The nanobody covers a surface of antibiotic biosynthesis monooxygenase, from the Cyanobacteriota/Melainabacteria group, where strands lie beside helices and hydrophobic side chains mingle with charged ones.

Target: MSSSNGKPLCLIVKVKAVPGKELELKEVLTRMIEPTRQEPGCIAYQLYANEKSDTFFFYELWETAAHLDAHGKTEHYQRLVKERVGLVADGGENTRLEEVLV

Starting nanobody: QVQLVESGGGSVQAGGSLRLSCAASGRTLSDYDVAWFRQAPGKERENVAVIKWITDSTYYAESVKGRFTISRDNAKNTVYLQMNSLKPEDTAVYYCAAGNNYLFDGPEESEYSYWGQGTQVTVSS

Folding the sequences together gives this model.
Amino acid sequence: MSSSNGKPLCLIVKVKAVPGKELELKEVLTRMIEPTRQEPGCIAYQLYANEKSDTFFFYELWETAAHLDAHGKTEHYQRLVKERVGLVADGGENTRLEEVLV
Amino acid sequence: QVQLVESGGGSVQAGGSLRLSCAASGRTLSDYDVAWFRQAPGKERENVAVIKWITDSTYYAESVKGRFTISRDNAKNTVYLQMNSLKPEDTAVYYCAAGNNYLFDGPEESEYSYWGQGTQVTVSS
């Protein structure tokens, strides 16, 4: 639950496009990649699409909860919040993951 | 899909304390940002506090900072608002709201998909 044990935060962010807005949404989401990877504490930030290219997934790995909170306050994040209006079909879905260790 | 029910409202003298509860059913709140909003008579509804589900980070309106505390009990699928040092200007209907809008979950009402019916808090001088 908490990351106080030193483990990075791992999450998948699913975003589904409004029908007909797939390319525009992809462009908006793609602009997040480089600025986010330069943020303190960003270990991984990758964008994937399903076969139909109508649903997109961010894989994100952050050193700490504080780093993820700071991500939400960046100019590029706030730009995405504005630009996504009318492009995202529903509220999306976030899933926090735990690494399965061997 | 999430049903939210607020409780714990009531009347209290200035300087007193109340603890509001937001109990959820249908889905676990551990997967949602949860916010408290309030609406005083004749005023627009305003964000009071937020607890974010991934980070457990909390945010407070300046008018309540230091007096109110939002917390989460995942075992009870409940979020609380502890309100201390209450003032007459805290009188309002308090609403619990939940959202999993991964892109921005903060003070904006539009970021929350599920809302409770509200609970009245009245602070008399």

The structures and effects described here are computed, so they are plausible but have not been measured. Numbering runs sequentially along each chain, not by an antibody scheme.

Initially, the binder's CDR2 loop meets target L68, D69 and N94 through R96, while CDR3 reaches target V13, Y77, R84 and N94, among others. Every swap is made in the binder, on the best design so far, called the parent sequence.

## Step 1: Positions 55 and 57

What does T55→D + S57→F do? It is predicted to diminish binding. T55 rests against target L68 and D69, and S57 hydrogen-bonds to D69. The variant has no reliable placement, perhaps because aspartate repels D69 and phenylalanine cannot replace the bond.

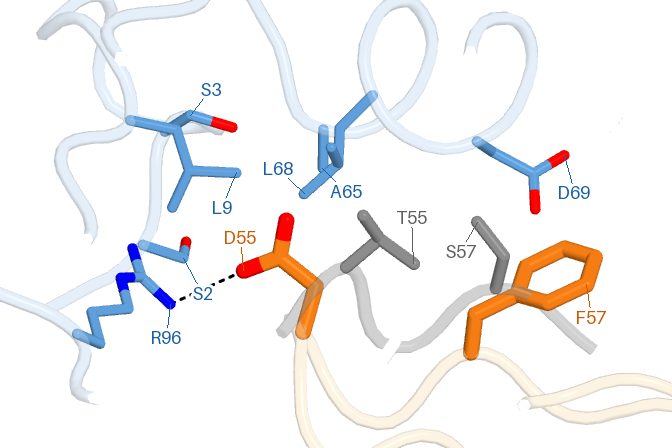
T55→D + S57→F near target L68 and D69, with old side chains gray, new ones orange and target residues blue. Throughout, dashed lines are the polar contacts of just the one model drawn; the text follows the consensus of the predictions, so the two can differ.

## Step 2: Both loops

How does I54→R + D56→S + N100→S + L103→P fare? Predicted affinity is lower. The swaps disturb I54's contact with target L68, N100's bond to the target N94 backbone and L103's packing against target L80 and R84. With no dependable structure, the blame cannot be divided.

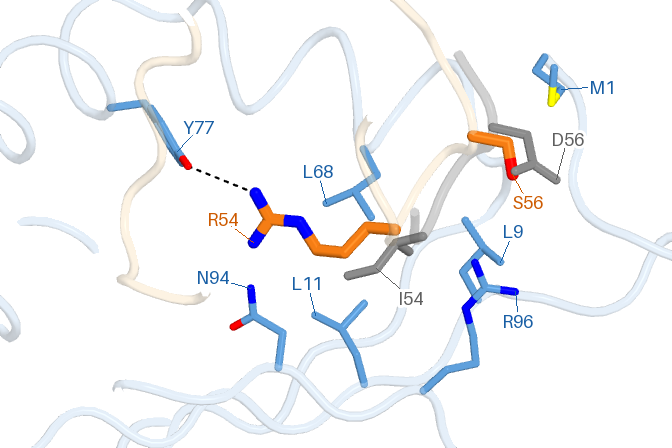
I54→R + D56→S beside target M1, L68 and R96.

## Step 3: Two leucines

Does I54→L + E111→L matter? Predicted affinity hardly moves, and the parent sequence stays. Leucine 54 keeps target L68 and reaches R96, while position 111 loses its salt bridge to target R84. Either that bridge is worth little or the changes offset each other.

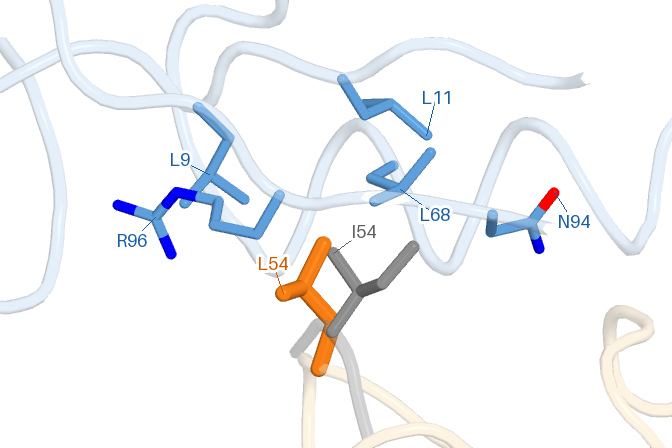
I54→L among target L9, L11, L68 and R96.

## Step 4: Lysine at 54

What about I54→K alone? It is expected to hurt. Isoleucine lies against target L68, whereas the lysine variant finds no convincing fit. A charge probably sits poorly against this hydrophobic side chain.

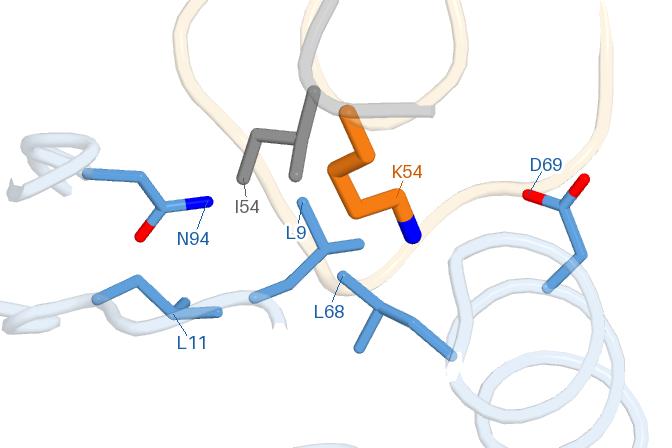
I54→K near target L9, L11 and L68.

## Step 5: Four swaps

Where does I54→N + S57→T + N101→L + Y102→H lead? To lower predicted affinity. I54 loses hydrophobic character beside target L68, as does Y102 beside target V13 and V15. That may be the cost, though the new contacts are too uncertain to read.

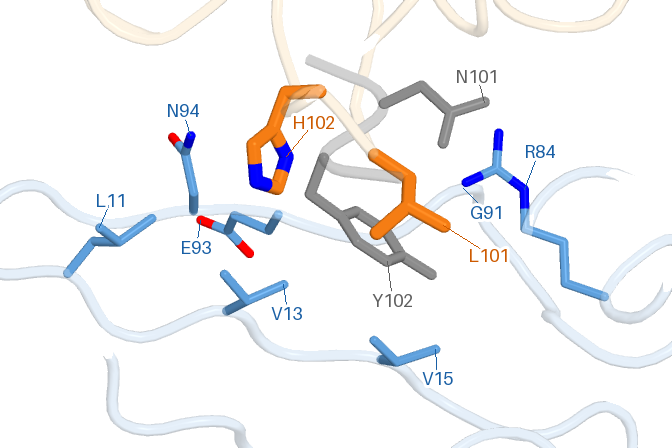
N101→L + Y102→H near target V13, V15 and N94.

## Step 6: Positions 103 and 104

What comes of L103→R + F104→S? Predicted binding is about level, so neither is kept. Position 103 trades packing against target L80 and R84 for a salt bridge to E60 and a hydrogen bond to H71, apparently an even exchange. Serine 104 gives up only a glancing touch of target Y77.

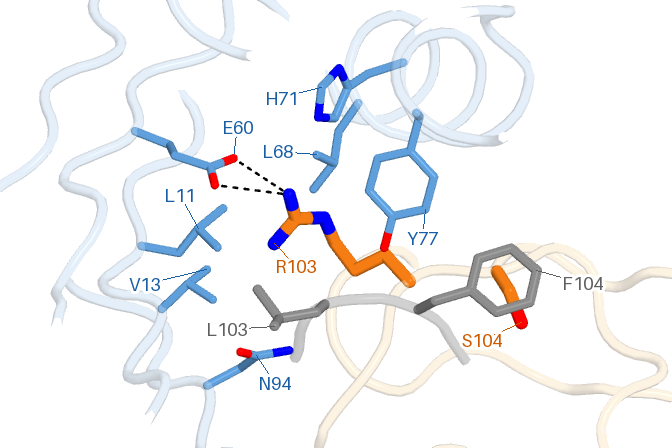
L103→R + F104→S near target E60, H71 and Y77, with the old binder laid onto the new pose.

## Step 7: Smaller side chains

Is Y59→A + F104→V felt? It is expected to make little difference, and the parent sequence stands. Position 59 has no lasting target contact either way, and valine grazes target Y77 as phenylalanine does. Neither ring seems essential here.

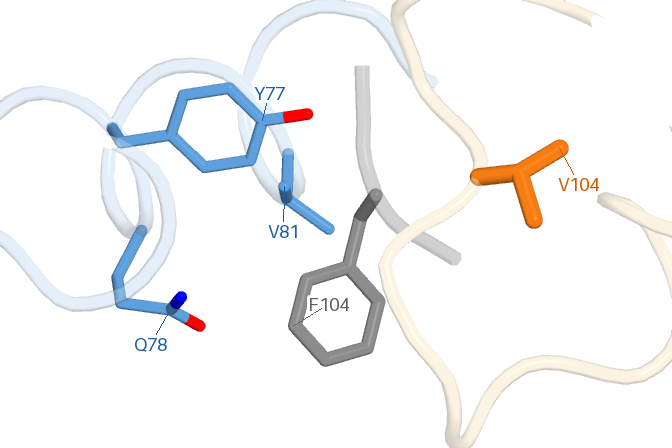
F104→V beside target Y77, Q78 and V81.

## Step 8: Positions 53 and 55

What follows from W53→H + T55→D? Predicted affinity falls. W53 spreads across target N94, T95 and R96, and the variant cannot be placed with confidence. Histidine offers less surface, and aspartate may again repel target D69.

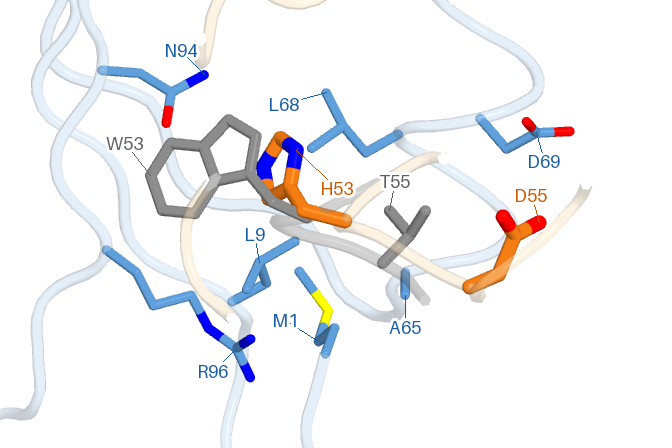
W53→H + T55→D near target D69, N94 and R96.

## Step 9: Positions 57 and 101

And S57→V + N101→Y? The pair is predicted to diminish binding. N101 has no steady partner to lose, but valine removes the hydroxyl that bonds to target D69. The variant's position is unresolved, so tyrosine's bulk could also be responsible.

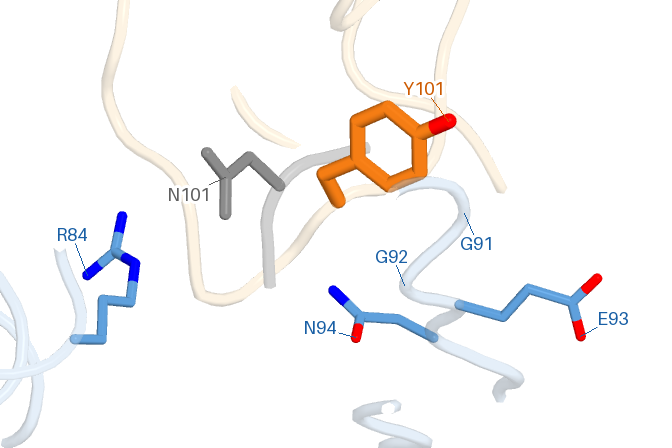
N101→Y near target R84, E93 and N94.

## Step 10: Tyrosine at 53

How does W53→Y compare? It is predicted to boost binding and enters the parent sequence. Tyrosine still lies against target N94 and R96, gives up T95 and adds a hydrogen bond to the R96 backbone. Binder I54 also gains contact with target N94. The slimmer ring may let the loop settle closer to this strand.

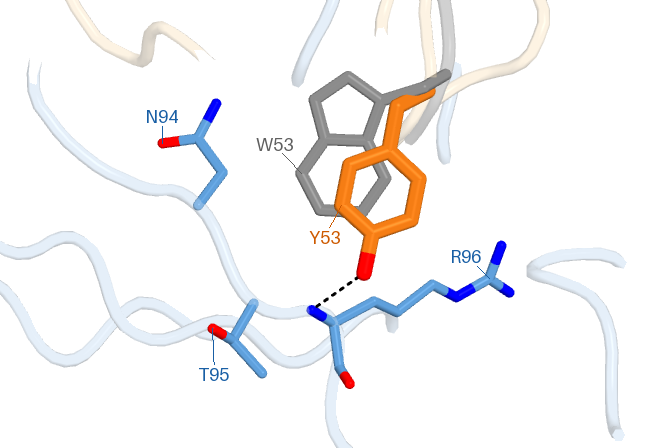
W53→Y against target N94, T95 and R96.

## Step 11: Histidine and serine

What happens with Y53→H + T55→S? It is expected to hurt. Histidine bonds to the target N94 backbone but leaves R96. Serine keeps the bond that T55 now makes to target D69 but loses its packing against A65, L68 and D69. Binder Y102 and E111 also lose target F58 and R84, respectively. Hydrogen bonds alone seem insufficient here.

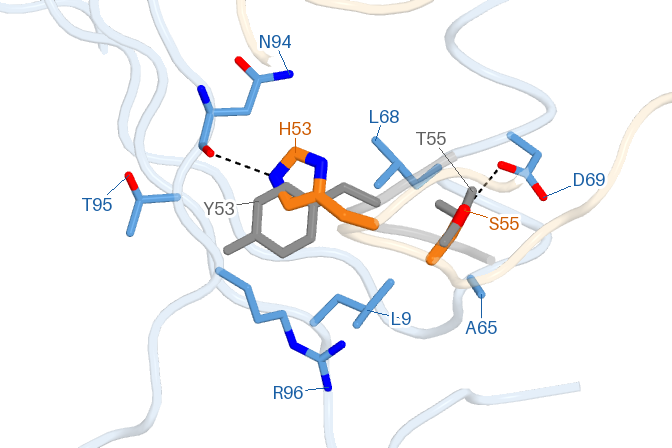
Y53→H + T55→S near target A65, D69, N94 and R96.

## Step 12: Long, flexible side chains

What is the effect of Y53→M + I54→R + N100→M + D105→E? Predicted affinity is far lower. I54 now nestles among target L9, L11 and L68, an unlikely home for arginine, while Y53 and N100 bond to the target backbone. No trustworthy complex emerges to separate the effects.

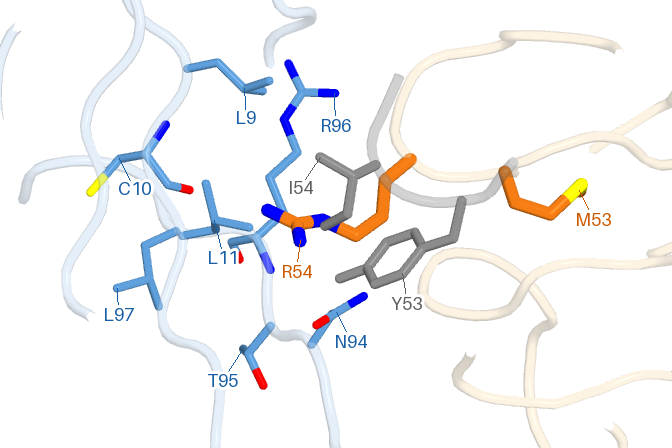
Y53→M + I54→R near target L9, L11 and R96, with the variant laid onto the earlier design's pose.

## Step 13: An acid and three amides

How about D56→E + Y102→N + L103→Q + F104→N? The set is expected to help and is carried forward. The longer E56 reaches target R96 for a salt bridge. N102 trades hydrophobic packing for a backbone hydrogen bond with target N94. Q103 moves to target V13 and Y77, bonding to E60 and, through its backbone, Y77, while N104 only brushes the surface. The binder shifts as well, so no single swap earns the credit.

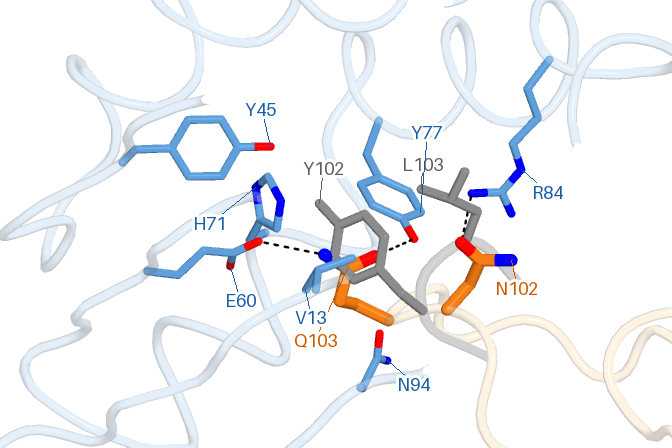
Y102→N + L103→Q among target V13, E60, Y77 and N94.

## Step 14: Valine at 57

What does S57→V do by itself? Predicted affinity drops. Valine touches target D69 but cannot replace serine's hydrogen bond, and binder T55 loses its own bond to D69. A new backbone bond from binder N101 to target N94 apparently fails to compensate.

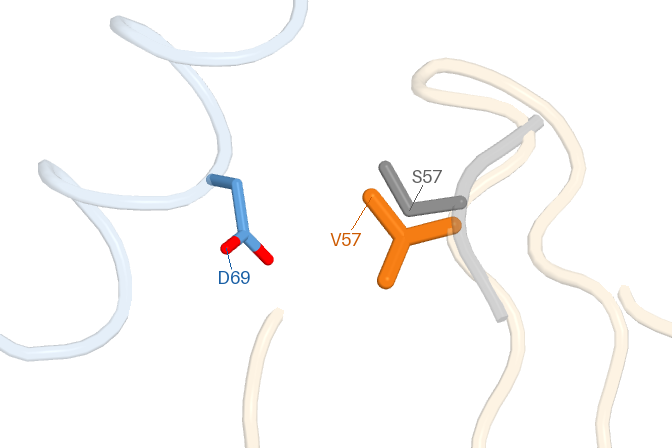
S57→V beside target D69.

## Step 15: Three charges and a leucine

How does T55→K + N100→R + N101→D + N102→L turn out? It is predicted to diminish binding sharply. T55 fits against target A65, L68 and D69, and N100 against target E93 and N94. Long cations may crowd these spots despite the nearby acids, though the variant has no credible pose to confirm it.

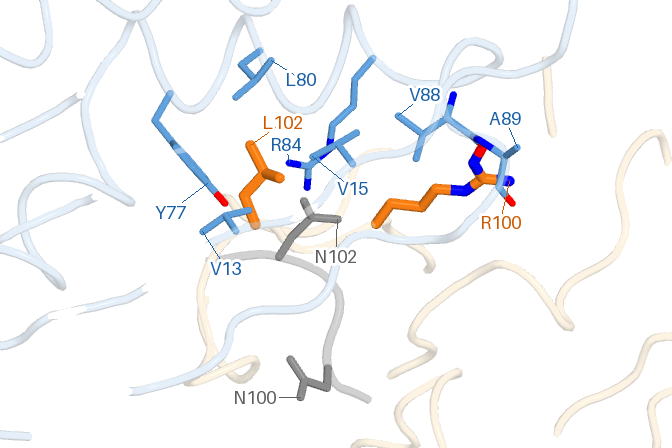
N100→R + N102→L near target Y77, L80 and R84.

## Step 16: Positions 55, 56, 100 and 102

What of T55→Y + E56→I + N100→K + N102→W? It is expected to hurt badly. Isoleucine cannot form the salt bridge to target R96, and bulkier residues replace those bonding to target D69 and N94. Where this variant would sit is unclear.

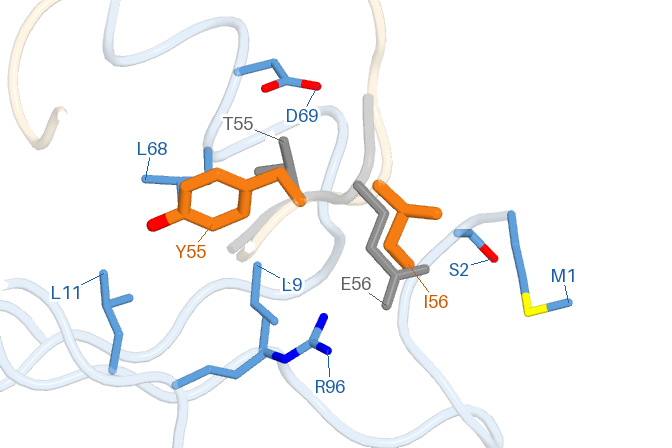
T55→Y + E56→I near target L68, D69 and R96, with the variant laid onto the earlier design's pose.

## Step 17: Three rings and a valine

Which way does Y53→W + Y59→W + N100→H + N104→V go? Predicted affinity is lower. H100 preserves asparagine's contacts, V104 finds target G72 and K73, and W59 makes no steady contact. But the binder shifts, positions 53 and 54 lose their hydrogen bonds with target R96, and E56 loses its salt bridge. That loosened hold is a likely cause.

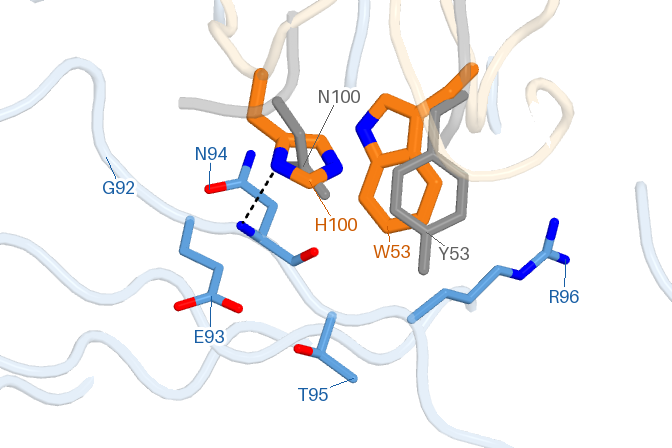
Y53→W + N100→H along target E93, N94 and R96.

## Step 18: Positions 103 and 111

What does Q103→L + E111→D bring? Predicted affinity is higher, and both swaps are kept. Leucine retains the packing and backbone bond with target Y77, exchanges V13 for L11 and drops the bond to E60. D111 lets go of target R84, and binder N102 loses its bond to target N94. Better hydrophobic burial might outweigh these losses, but the contacts do not clearly explain the gain.

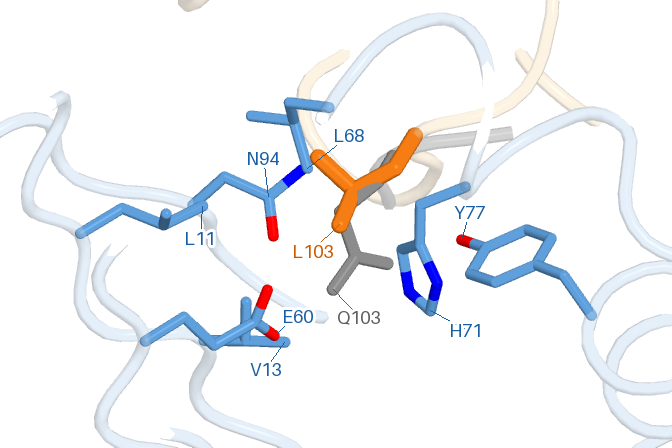
Q103→L among target L11, V13, E60 and Y77.

## What the target favors

The best design comes from step 18 and carries W53→Y + D56→E + Y102→N + F104→N + E111→D, with position 103 back at leucine. Its predicted binding is far better than the starting nanobody's, and its modelled interface is moderately confident.

Final nanobody: QVQLVESGGGSVQAGGSLRLSCAASGRTLSDYDVAWFRQAPGKERENVAVIKYITESTYYAESVKGRFTISRDNAKNTVYLQMNSLKPEDTAVYYCAAGNNNLNDGPEESDYSYWGQGTQVTVSS

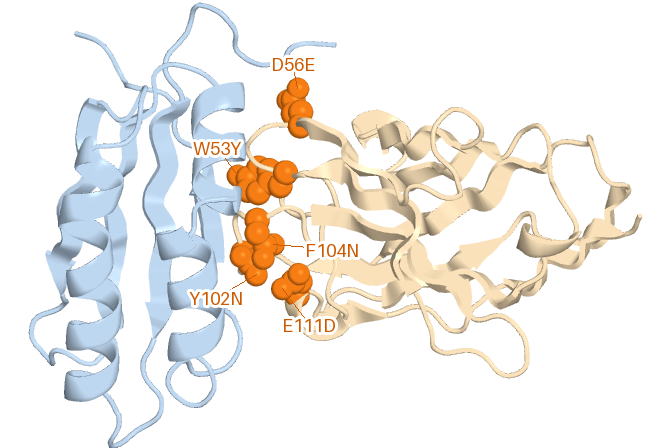
The final complex, with the target pale blue, the binder pale orange and side chains that differ from the start as orange spheres.

In CDR2, the predictions favor a hold on target R96 through tyrosine at 53, the backbone of 54 and glutamate at 56. Position 54 suits a branched hydrophobic side chain against target L9, L11 and L68. Threonine at 55 and serine at 57 offer small hydroxyl-bearing partners for target D69, joined in the final model by Y59.

In CDR3, they favor asparagine at 100 against the target N94 backbone and leucine at 103 against target L11 and Y77. Asparagines also fit at 102, bonding to target Y77 and R84, and at 104, against Y77, although neither is tested alone. The salt bridge from 111 appears dispensable.

The predictions argue against positive charge at 54 and losing the hydroxyl at 57. On the weaker evidence of combined swaps, they also disfavor histidine at 53, charge or bulk at 55, and long side chains at 100.